Binder design against a LysM domain-containing protein

The target is a LysM domain-containing protein from Bacteroidota.

Target sequence: MKINQFFKTNALAIAAIIFAGTTMSFKLAEKKAAPQDFYYNSSDISPNAFHNVANWNTTMPTDCSTEEPVRPCKVTVPEGSTLSSVLGSKTNSQVLAISQGYRPAP

Starting binder sequence: SAAAAARRRGRPTAADRRLFEMIVLYYRRMRRSGRLTREITRELAEDLIEMFEEGAIGEDEREEAFEILRDAMRRGALTREAQRFVLALQ

The predicted pose of the binder on its target:
Amino acid sequence: MKINQFFKTNALAIAAIIFAGTTMSFKLAEKKAAPQDFYYNSSDISPNAFHNVANWNTTMPTDCSTEEPVRPCKVTVPEGSTLSSVLGSKTNSQVLAISQGYRPAP
Amino acid sequence: SAAAAARRRGRPTAADRRLFEMIVLYYRRMRRSGRLTREITRELAEDLIEMFEEGAIGEDEREEAFEILRDAMRRGALTREAQRFVLALQ
């Protein structure tokens, strides 16, 4: 993961500063052996709120349904990926389009 | 890519159609509930404009897409460039 994205996308940033122990641990800690579910646990519905990883955690809400697409319910992060890379810079509609279920207005 | 090849043949991908569907449902829900701010409208309109530029809007979807874009213009939600793009498409 950091292997390929490391080589291609961030050569300049990495060349500038290397805090070897902690940065390596950070890279490895984000790898997942199996897919993992994350849930949108924020009342924020402003533009770009849904790609903000700080609004997501692993606690399943009780109000998810297939109706009322106001907030996302769940996104599944595939093996070898991260929530940050799955969400990227997607707009709210783009996050809703990849989400499983929805949450009503706060 | 496979998506770009499909779009060059004039057909949205399945992912394109799902995104368009979600934009419409989100727009309608937010409008119906009185939560459709200028900022949310602009984000939706920018998604639609990008989809038009990529060939991701089907012929059957164009009228509904334009309805949303015209509403965005009425709300003052479009940038000057976006307004020119929408007017040129109509």

Every structure and binding outcome here is a prediction from a modeled interface, not a measurement.

Problem 1. True or false: relative to the template (the best design so far, initially the starting binder), valine in place of Arg35 would favor binding.

Solution. True, and the predicted gain is large. From a binder loop, Arg35 rests against target Ile45 and Ala105, while valine touches only Ile45. Elsewhere, binder Tyr26 gains contact with target Ser93, and binder Arg29 with target Pro69. A compact hydrophobic side chain may suit this nonpolar patch better than a long, charged one. This variant becomes the template.

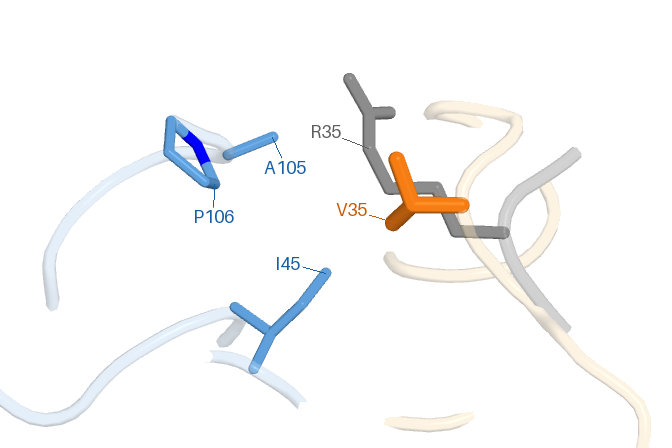
Valine in place of binder Arg35 near target Ile45, Ala105 and Pro106, with the old side chain gray, the new one orange and target residues blue. Dashes in these pictures mark polar contacts in a single prediction; a bond that most other predictions lack is treated as absent in the text.

Problem 2. Does methionine in place of Leu25 weaken binding?

Solution. Yes, predicted binding is much weaker. Leu25, on binder helix 2, only grazes target Pro69. Methionine settles against that proline, but binder Tyr26 loses its contact with target Ser93. So modest a trade does not explain the size of the decline. The template keeps Leu25.

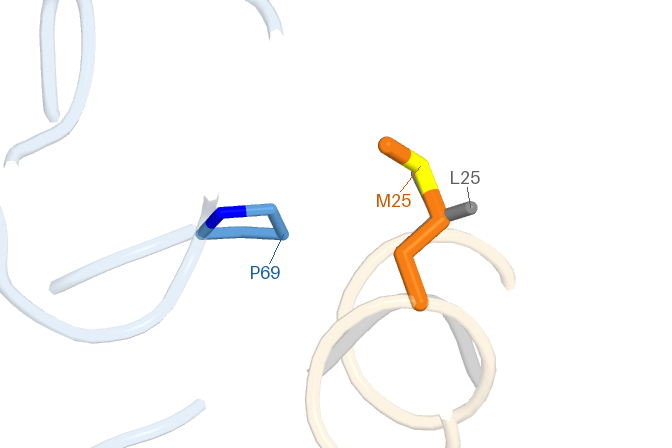
Methionine in place of binder Leu25, beside target Pro69.

Problem 3. Suppose a binder must be at least as good as the template. Does the variant with methionine in place of Glu43 clear that bar?

Solution. No, it is predicted to fall far short. Glu43, on binder helix 3, lies against target Pro47, Thr91 and Asn92, and hydrogen-bonds to the backbone of Asn48 and to the backbone and side chain of Asn92. Methionine still touches Pro47 and Asn92 but makes none of these bonds. Binder Asp47 also switches its hydrogen bond from target Thr91 to Ser93. The site probably needs an acceptor such as a carboxylate, for which methionine's sulfur is a poor substitute. Glu43 stays.

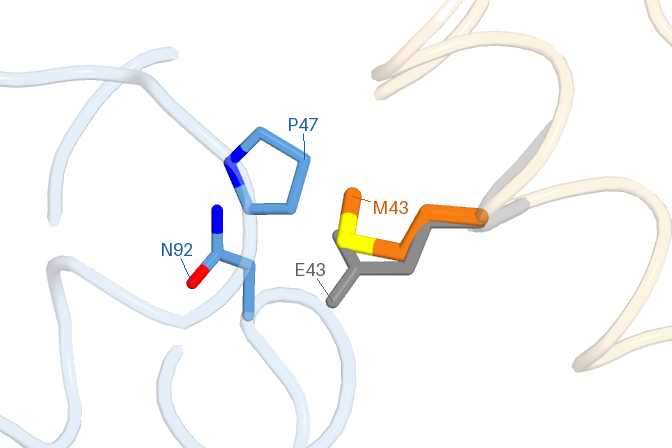
Methionine in place of binder Glu43 near target Pro47 and Asn92, with the old binder overlaid on the new pose.

Problem 4. Might a variant with arginine in place of both Tyr26 and Ser33 be expected to bind more poorly?

Solution. No, predicted binding is similar. On binder helix 2, Tyr26 contacts target Val70, Asn92, Ser93 and Leu96 and hydrogen-bonds to Asn92. Arg26 instead bonds to the backbone of target Ile45 and Val70 and lies against Phe50 and Leu96. Binder Ser33 hardly reaches the target, whereas Arg33 forms a salt bridge with target Glu68. Target Ser93 gains contacts with binder Ile23 and Asp47, while binder Glu43 parts from target Thr91. Gains and losses may cancel, and neither change is kept.

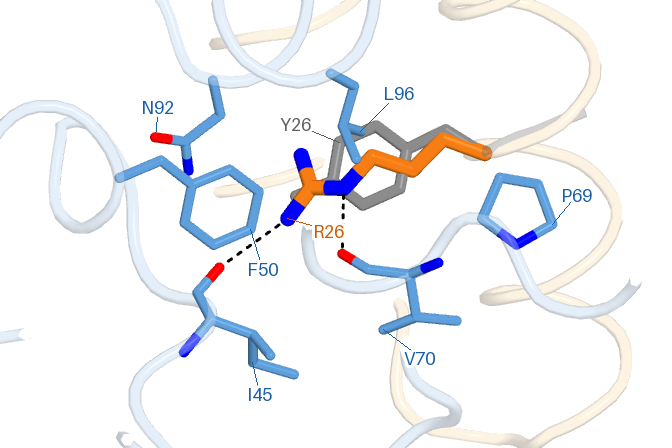
Arginine in place of binder Tyr26 among target Ile45, Phe50, Val70, Asn92 and Leu96, with the old binder overlaid on the new pose.

Problem 5. If we put leucine in place of Met30, should we expect the binder to improve?

Solution. No, expect no meaningful difference. Met30, on binder helix 2, touches target Ile45 and Val70. Leucine reaches only Val70, and binder Tyr26 loses its hydrogen bond to target Asn92. A shorter hydrophobic side chain seems adequate here, but the template retains methionine.

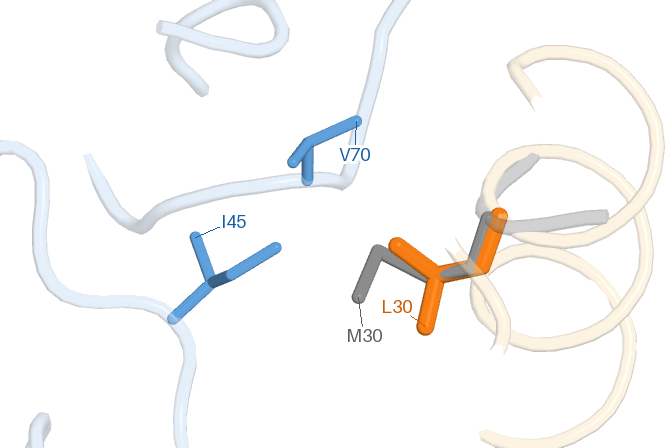
Leucine in place of binder Met30, near target Ile45 and Val70.

Problem 6. True or false: relative to the template, lysine in place of Ile23 together with threonine in place of Ile40 would favor binding.

Solution. False; the pair is predicted to disfavor binding. On binder helix 2, Ile23 skims target Ser93, and lysine hydrogen-bonds to it. On helix 3, either residue at position 40 only brushes target Ile45 and Pro47. Meanwhile, binder Leu19 loses contact with target Ser93, and binder Glu43 loses its contact with target Pro47 and its bond to the Asn48 backbone. These losses may outweigh the new bond, though neither change can be singled out. Both are dropped.

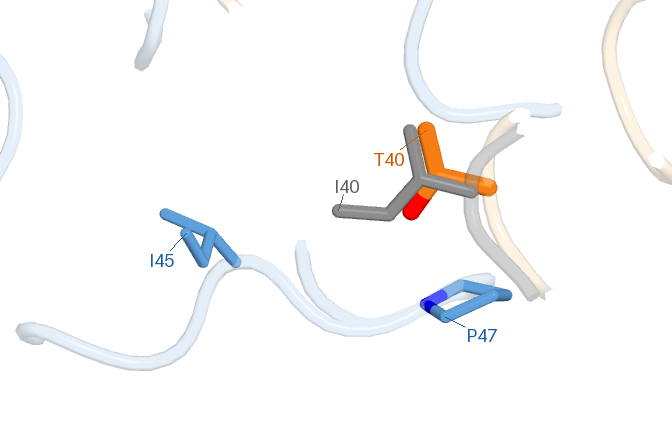
Threonine in place of binder Ile40, near target Ile45 and Pro47.

Problem 7. Does histidine in place of both Leu19 and Tyr26 weaken binding?

Solution. No, it strengthens predicted binding. On binder helix 2, His19 keeps leucine's contacts with target Ser93 and Gln94, reaches Ala97 and adds a hydrogen bond to Ser93. His26 keeps tyrosine's contacts with target Val70 and Leu96, gives up Asn92 and Ser93, and bonds to the backbone of Pro69. Binder Asp47 also gains a bond to target Ser93. Histidine's small polar ring can both pack and hydrogen-bond, which may suit this mixed surface, but the credit belongs to the pair. Both changes join Val35 in the template.

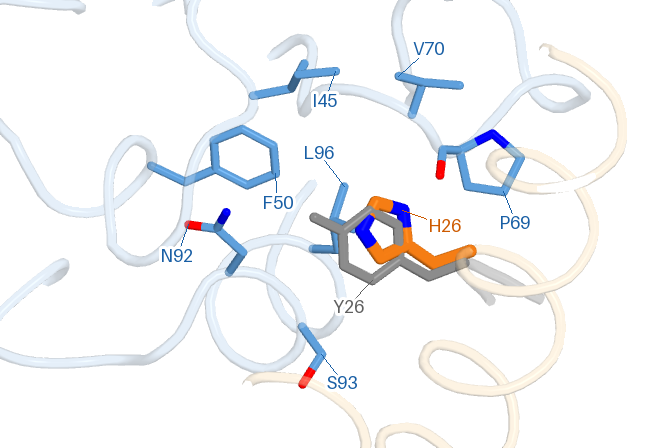
Histidine in place of binder Tyr26, among target Pro69, Val70, Asn92, Ser93 and Leu96.

Problem 8. The bar is to match or beat the template. Does a variant with arginine in place of Leu44 and glycine in place of Asp47 clear it?

Solution. No, its predicted binding falls well short. On binder helix 3, Leu44 scarcely meets target Ser93, while arginine bonds to the backbone of target Pro69 and Val70. Glycine forfeits Asp47's hydrogen bonds to target Thr91 and Ser93. The binder shifts: its Met22 leaves target Leu96 and Tyr102, and its His26 bonds to target Tyr102 instead of Pro69. The lost contacts, the shift and glycine's tendency to loosen helices could all contribute. The template stands.

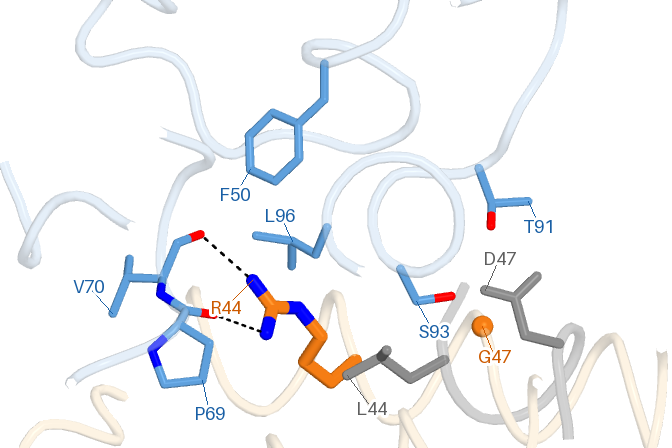
Arginine in place of binder Leu44 and glycine in place of Asp47, near target Pro69, Val70, Thr91 and Ser93.

Problem 9. Might a variant with arginine in place of Val35 and aspartate in place of Leu36 be expected to bind more poorly?

Solution. Yes, much poorer binding is expected. In the binder loop, arginine keeps valine's contact with target Ile45, adds Ala105 and hydrogen-bonds to the backbone of Pro106. Neither residue at binder position 36 has lasting contact with the target. The contacts do not explain the decline. It agrees with the preference for valine in round 1, although Asp36 might also disturb the binder's own fold. Neither change is adopted.

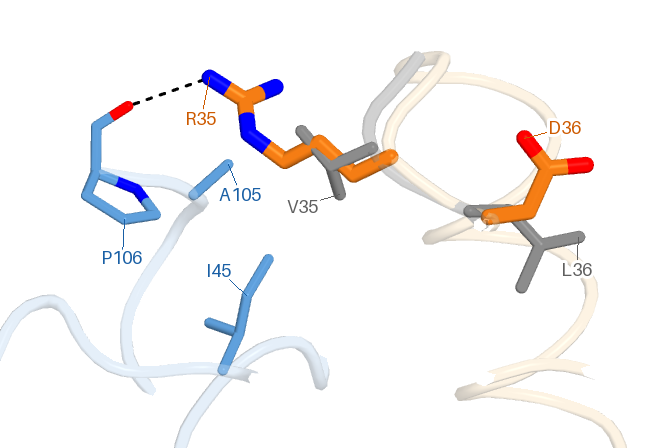
Arginine in place of binder Val35 and aspartate in place of Leu36, with target Ile45, Ala105 and Pro106.

Problem 10. If we introduce glutamate in place of Ala3, should we expect an improvement?

Solution. No, expect much the same binding. Position 3 is on binder helix 1, where neither residue engages the target, so the added charge probably has little influence on the interface. Ala3 remains.

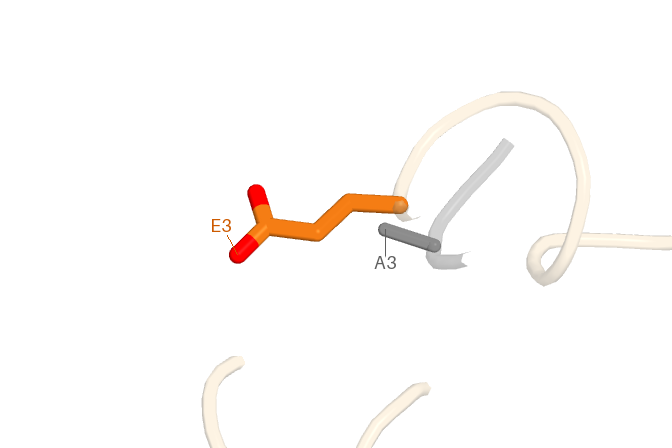
Glutamate in place of binder Ala3, with no target residue near enough to draw.

Problem 11. True or false: in the template that now carries His19 and His26, leucine in place of Met30 would favor binding.

Solution. False; predicted binding is essentially unaffected. As in round 5, leucine on binder helix 2 keeps target Val70 and loses Ile45. Binder His26 gains target Phe50 and binder Ile40 gains target Pro47, while binder Arg29 slips off target Pro69. Methionine's reach to Ile45 appears dispensable in both settings. The template is unchanged.

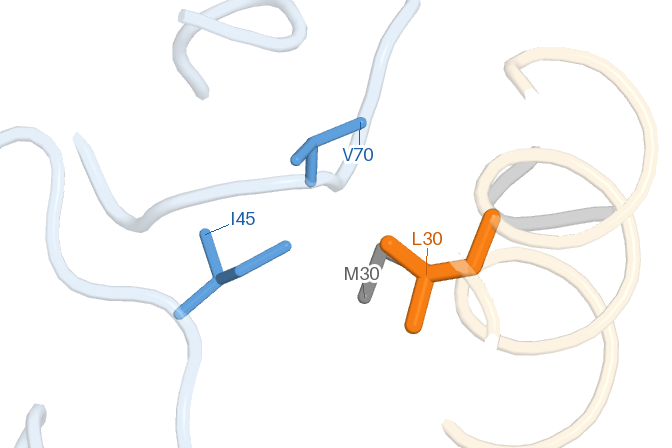
Leucine in place of binder Met30, beside target Ile45 and Val70.

Problem 12. Does phenylalanine in place of His19, combined with alanine in place of Ile40, weaken binding?

Solution. No, modeled binding looks about the same. Phenylalanine on binder helix 2 covers target Ser93, Gln94 and Ala97 as histidine does, without the hydrogen bond to Ser93. Alanine on helix 3 loses isoleucine's contact with target Ile45. Binder Met30 lets go of target Ile45 and Val70, binder Asp47 loses its bond to target Ser93, and binder Val35 gains target Ala105. The bonds to Ser93 therefore seem optional, at least in this combination. Neither change is carried forward.

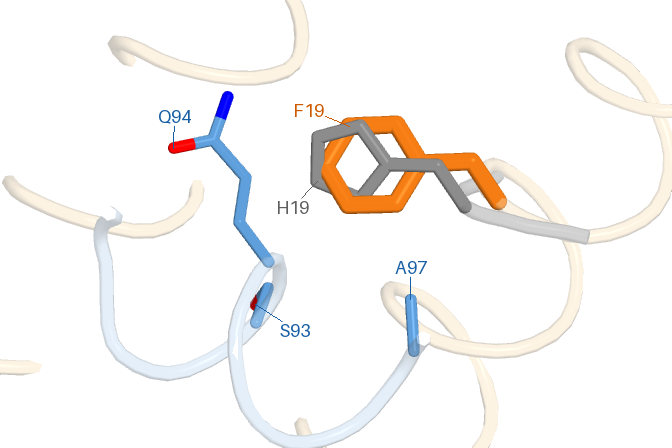
Phenylalanine in place of binder His19, near target Ser93, Gln94 and Ala97.

Problem 13. A candidate has to be at least as good as the template. Does one with tryptophan in place of Met30 and valine in place of Ser33 qualify?

Solution. No, it is predicted to miss by a wide margin. On the template's helix 2, Met30 sits against target Ile45 and Val70, and Ser33 lightly touches target Val70 and Ala105. The variant cannot be placed reliably on the target, so its contacts are unknown. Tryptophan may be too bulky for a space that accepts methionine or leucine, but Val33 could share the blame. Both changes are discarded.

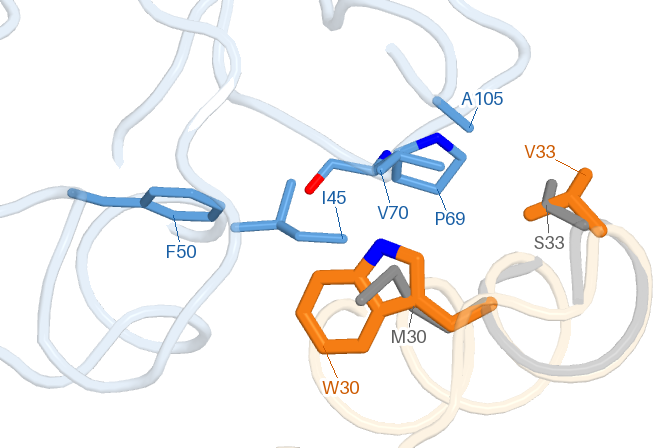
Tryptophan in place of binder Met30 and valine in place of Ser33, overlaid on the template's pose near target Ile45, Val70 and Ala105.

Problem 14. Might poorer binding be expected with methionine in place of His26 and glutamine in place of Glu64?

Solution. No, binding is expected to be similar. Methionine on binder helix 2 gives up histidine's bond to target Pro69 and its contact with Val70, and nestles against Phe50, Ser93 and Leu96. Binder Val35 gains target Ala105. Position 64, on binder helix 4, has no stable target contact before or after. Hydrophobic packing may make up for the missing bond. The template keeps His26 and Glu64.

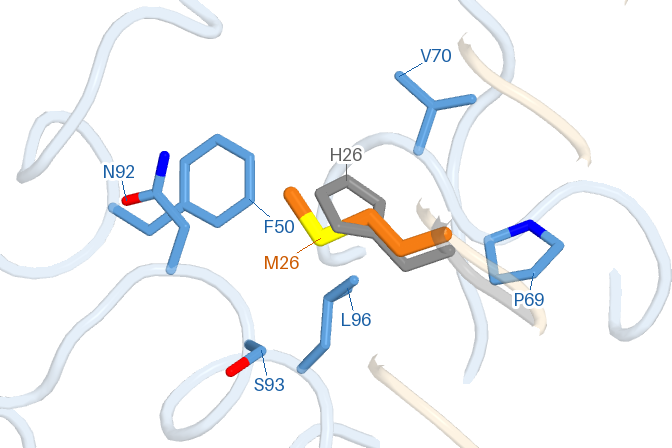
Methionine in place of binder His26, among target Phe50, Pro69, Val70, Ser93 and Leu96.

Problem 15. If we put tryptophan in place of His26 and leucine in place of Glu43, should we expect the binder to improve?

Solution. No, expect a steep decline. In the template, His26 bonds to the backbone of target Pro69, and Glu43 to target Asn48 and Asn92. The variant yields no trustworthy model of the complex. Leucine's side chain cannot accept hydrogen bonds, so the result fits round 3, though crowding by tryptophan may also matter. Neither change is kept.

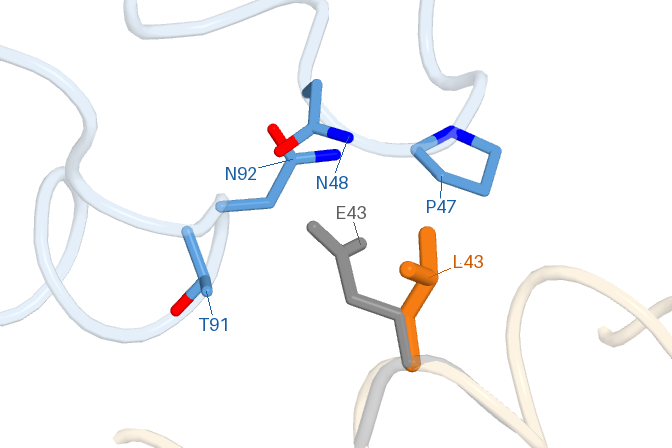
Leucine in place of binder Glu43, overlaid on the template's pose near target Pro47, Asn48, Thr91 and Asn92.

Problem 16. True or false: relative to the template, lysine in place of Asp47 would favor binding.

Solution. False; it is predicted to disfavor binding strongly. Asp47, on binder helix 3, rests against target Thr91 and hydrogen-bonds to Thr91 and Ser93. With lysine, the binder's position on the target is uncertain. Because this change comes alone, it points directly to position 47: a short carboxylate probably meets these polar residues in a way that a long, positive side chain cannot. Asp47 stays.

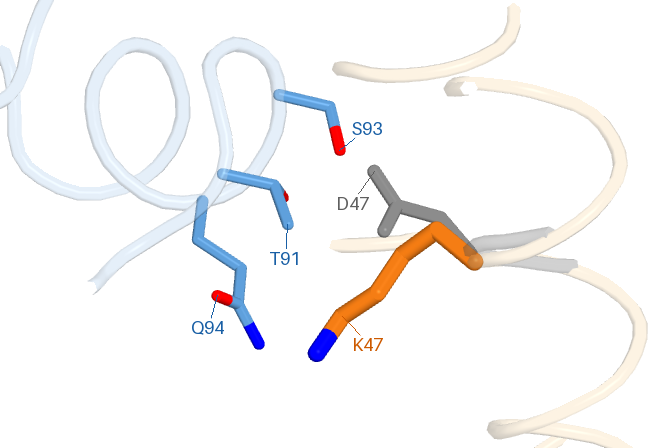
Lysine in place of binder Asp47, overlaid on the template's pose near target Thr91, Ser93 and Gln94.

Problem 17. Does alanine in place of Ile40, on its own, weaken binding?

Solution. No, predicted binding holds about level. Ile40, on binder helix 3, touches target Ile45, whereas alanine just brushes target Pro47. Binder Met30 also loses target Ile45, and binder Val35 gains target Ala105. As in round 12, the bulk of Ile40 seems to add little. The template stays as it is.

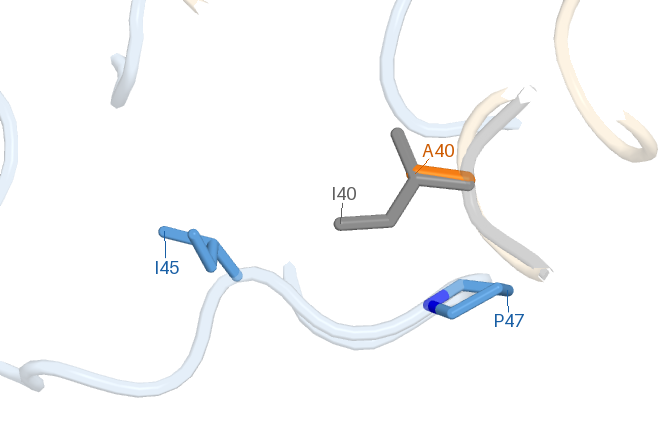
Alanine in place of binder Ile40, near target Ile45 and Pro47.

Problem 18. With the template as the minimum standard, does a variant with lysine in place of Arg18 and leucine in place of Glu43 pass?

Solution. No, its predicted binding is far below that standard. Arg18, on binder helix 2, hydrogen-bonds to the backbone of target Ala97, while Glu43 bonds to target Asn48 and Asn92. No dependable arrangement emerges for the variant. Losing the carboxylate is a plausible cause, given round 3, but the effect of Lys18 cannot be separated. Both changes are set aside.

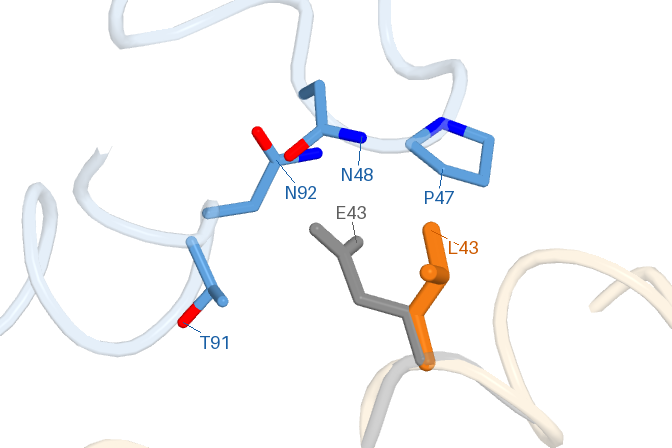
Leucine in place of binder Glu43, laid onto the template's pose beside target Pro47, Asn48, Thr91 and Asn92.

Problem 19. Might a variant with threonine in place of His19 and tryptophan in place of Glu43 be expected to bind more poorly?

Solution. Yes, far poorer binding is expected. The changes remove the binder ring that covers target Ser93, Gln94 and Ala97 and the carboxylate that bonds to target Asn48 and Asn92. The modeled complex is too uncertain to show what replaces them. A large, mostly nonpolar residue probably suits position 43 badly, though Thr19 may contribute. Neither change enters the template.

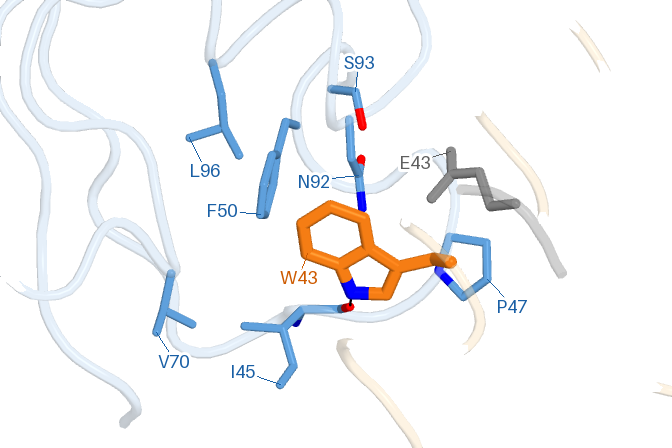
Tryptophan in place of binder Glu43, among target Ile45, Pro47, Phe50, Val70, Asn92, Ser93 and Leu96.

The best design overall is the template from round 7, with valine in place of Arg35 and histidine in place of both Leu19 and Tyr26. It is predicted to bind far better than the starting binder, and its interface is modeled with confidence.

Final binder sequence: SAAAAARRRGRPTAADRRHFEMIVLHYRRMRRSGVLTREITRELAEDLIEMFEEGAIGEDEREEAFEILRDAMRRGALTREAQRFVLALQ

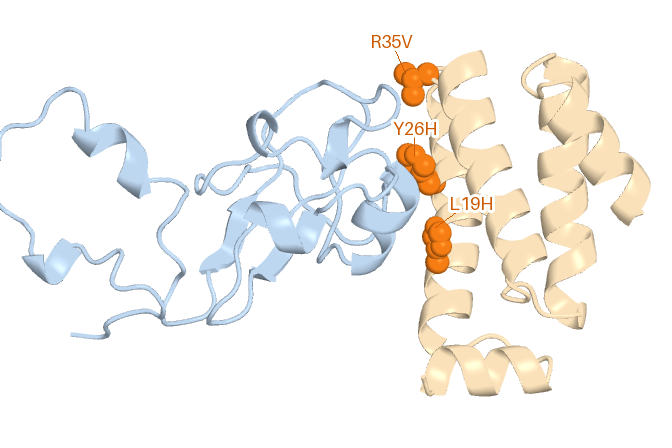
The whole final complex, with the target pale blue, the binder pale orange and the side chains that differ from the start as orange spheres.

The predictions favor a binder that meets this target with helices 2 and 3 and the loop between them. The clearest preference is for acidic hydrogen-bond acceptors on helix 3: binder Glu43 facing target Asn48 and Asn92, and binder Asp47 facing target Thr91 and Ser93. Every variant lacking either is predicted to bind much worse. In the loop, compact, hydrophobic Val35 is favored against target Ile45.

On helix 2, binder Arg18 bonds to the backbone of target Ala97, binder Met22 covers target Leu96, Ala97 and Tyr102, and binder Arg29 lies along target Glu68 to Val70, though none is tested alone. Histidines at binder positions 19 and 26 are favored as a pair, yet variants containing Phe19 or Met26 do about as well, so packing there may matter more than any particular hydrogen bond. Binder position 30 accepts methionine or leucine, and position 40 isoleucine or alanine.

The predictions argue against nonpolar residues at binder position 43, lysine at 47, arginine at 35 and methionine at 25. They also disfavor the variants with tryptophan at 26 or 30, and Lys23 with Thr40, although those changes appear only in pairs. Extra contacts alone are a poor guide, and the favored designs keep both acidic side chains engaged while placing moderately sized ones against the target's hydrophobic patch.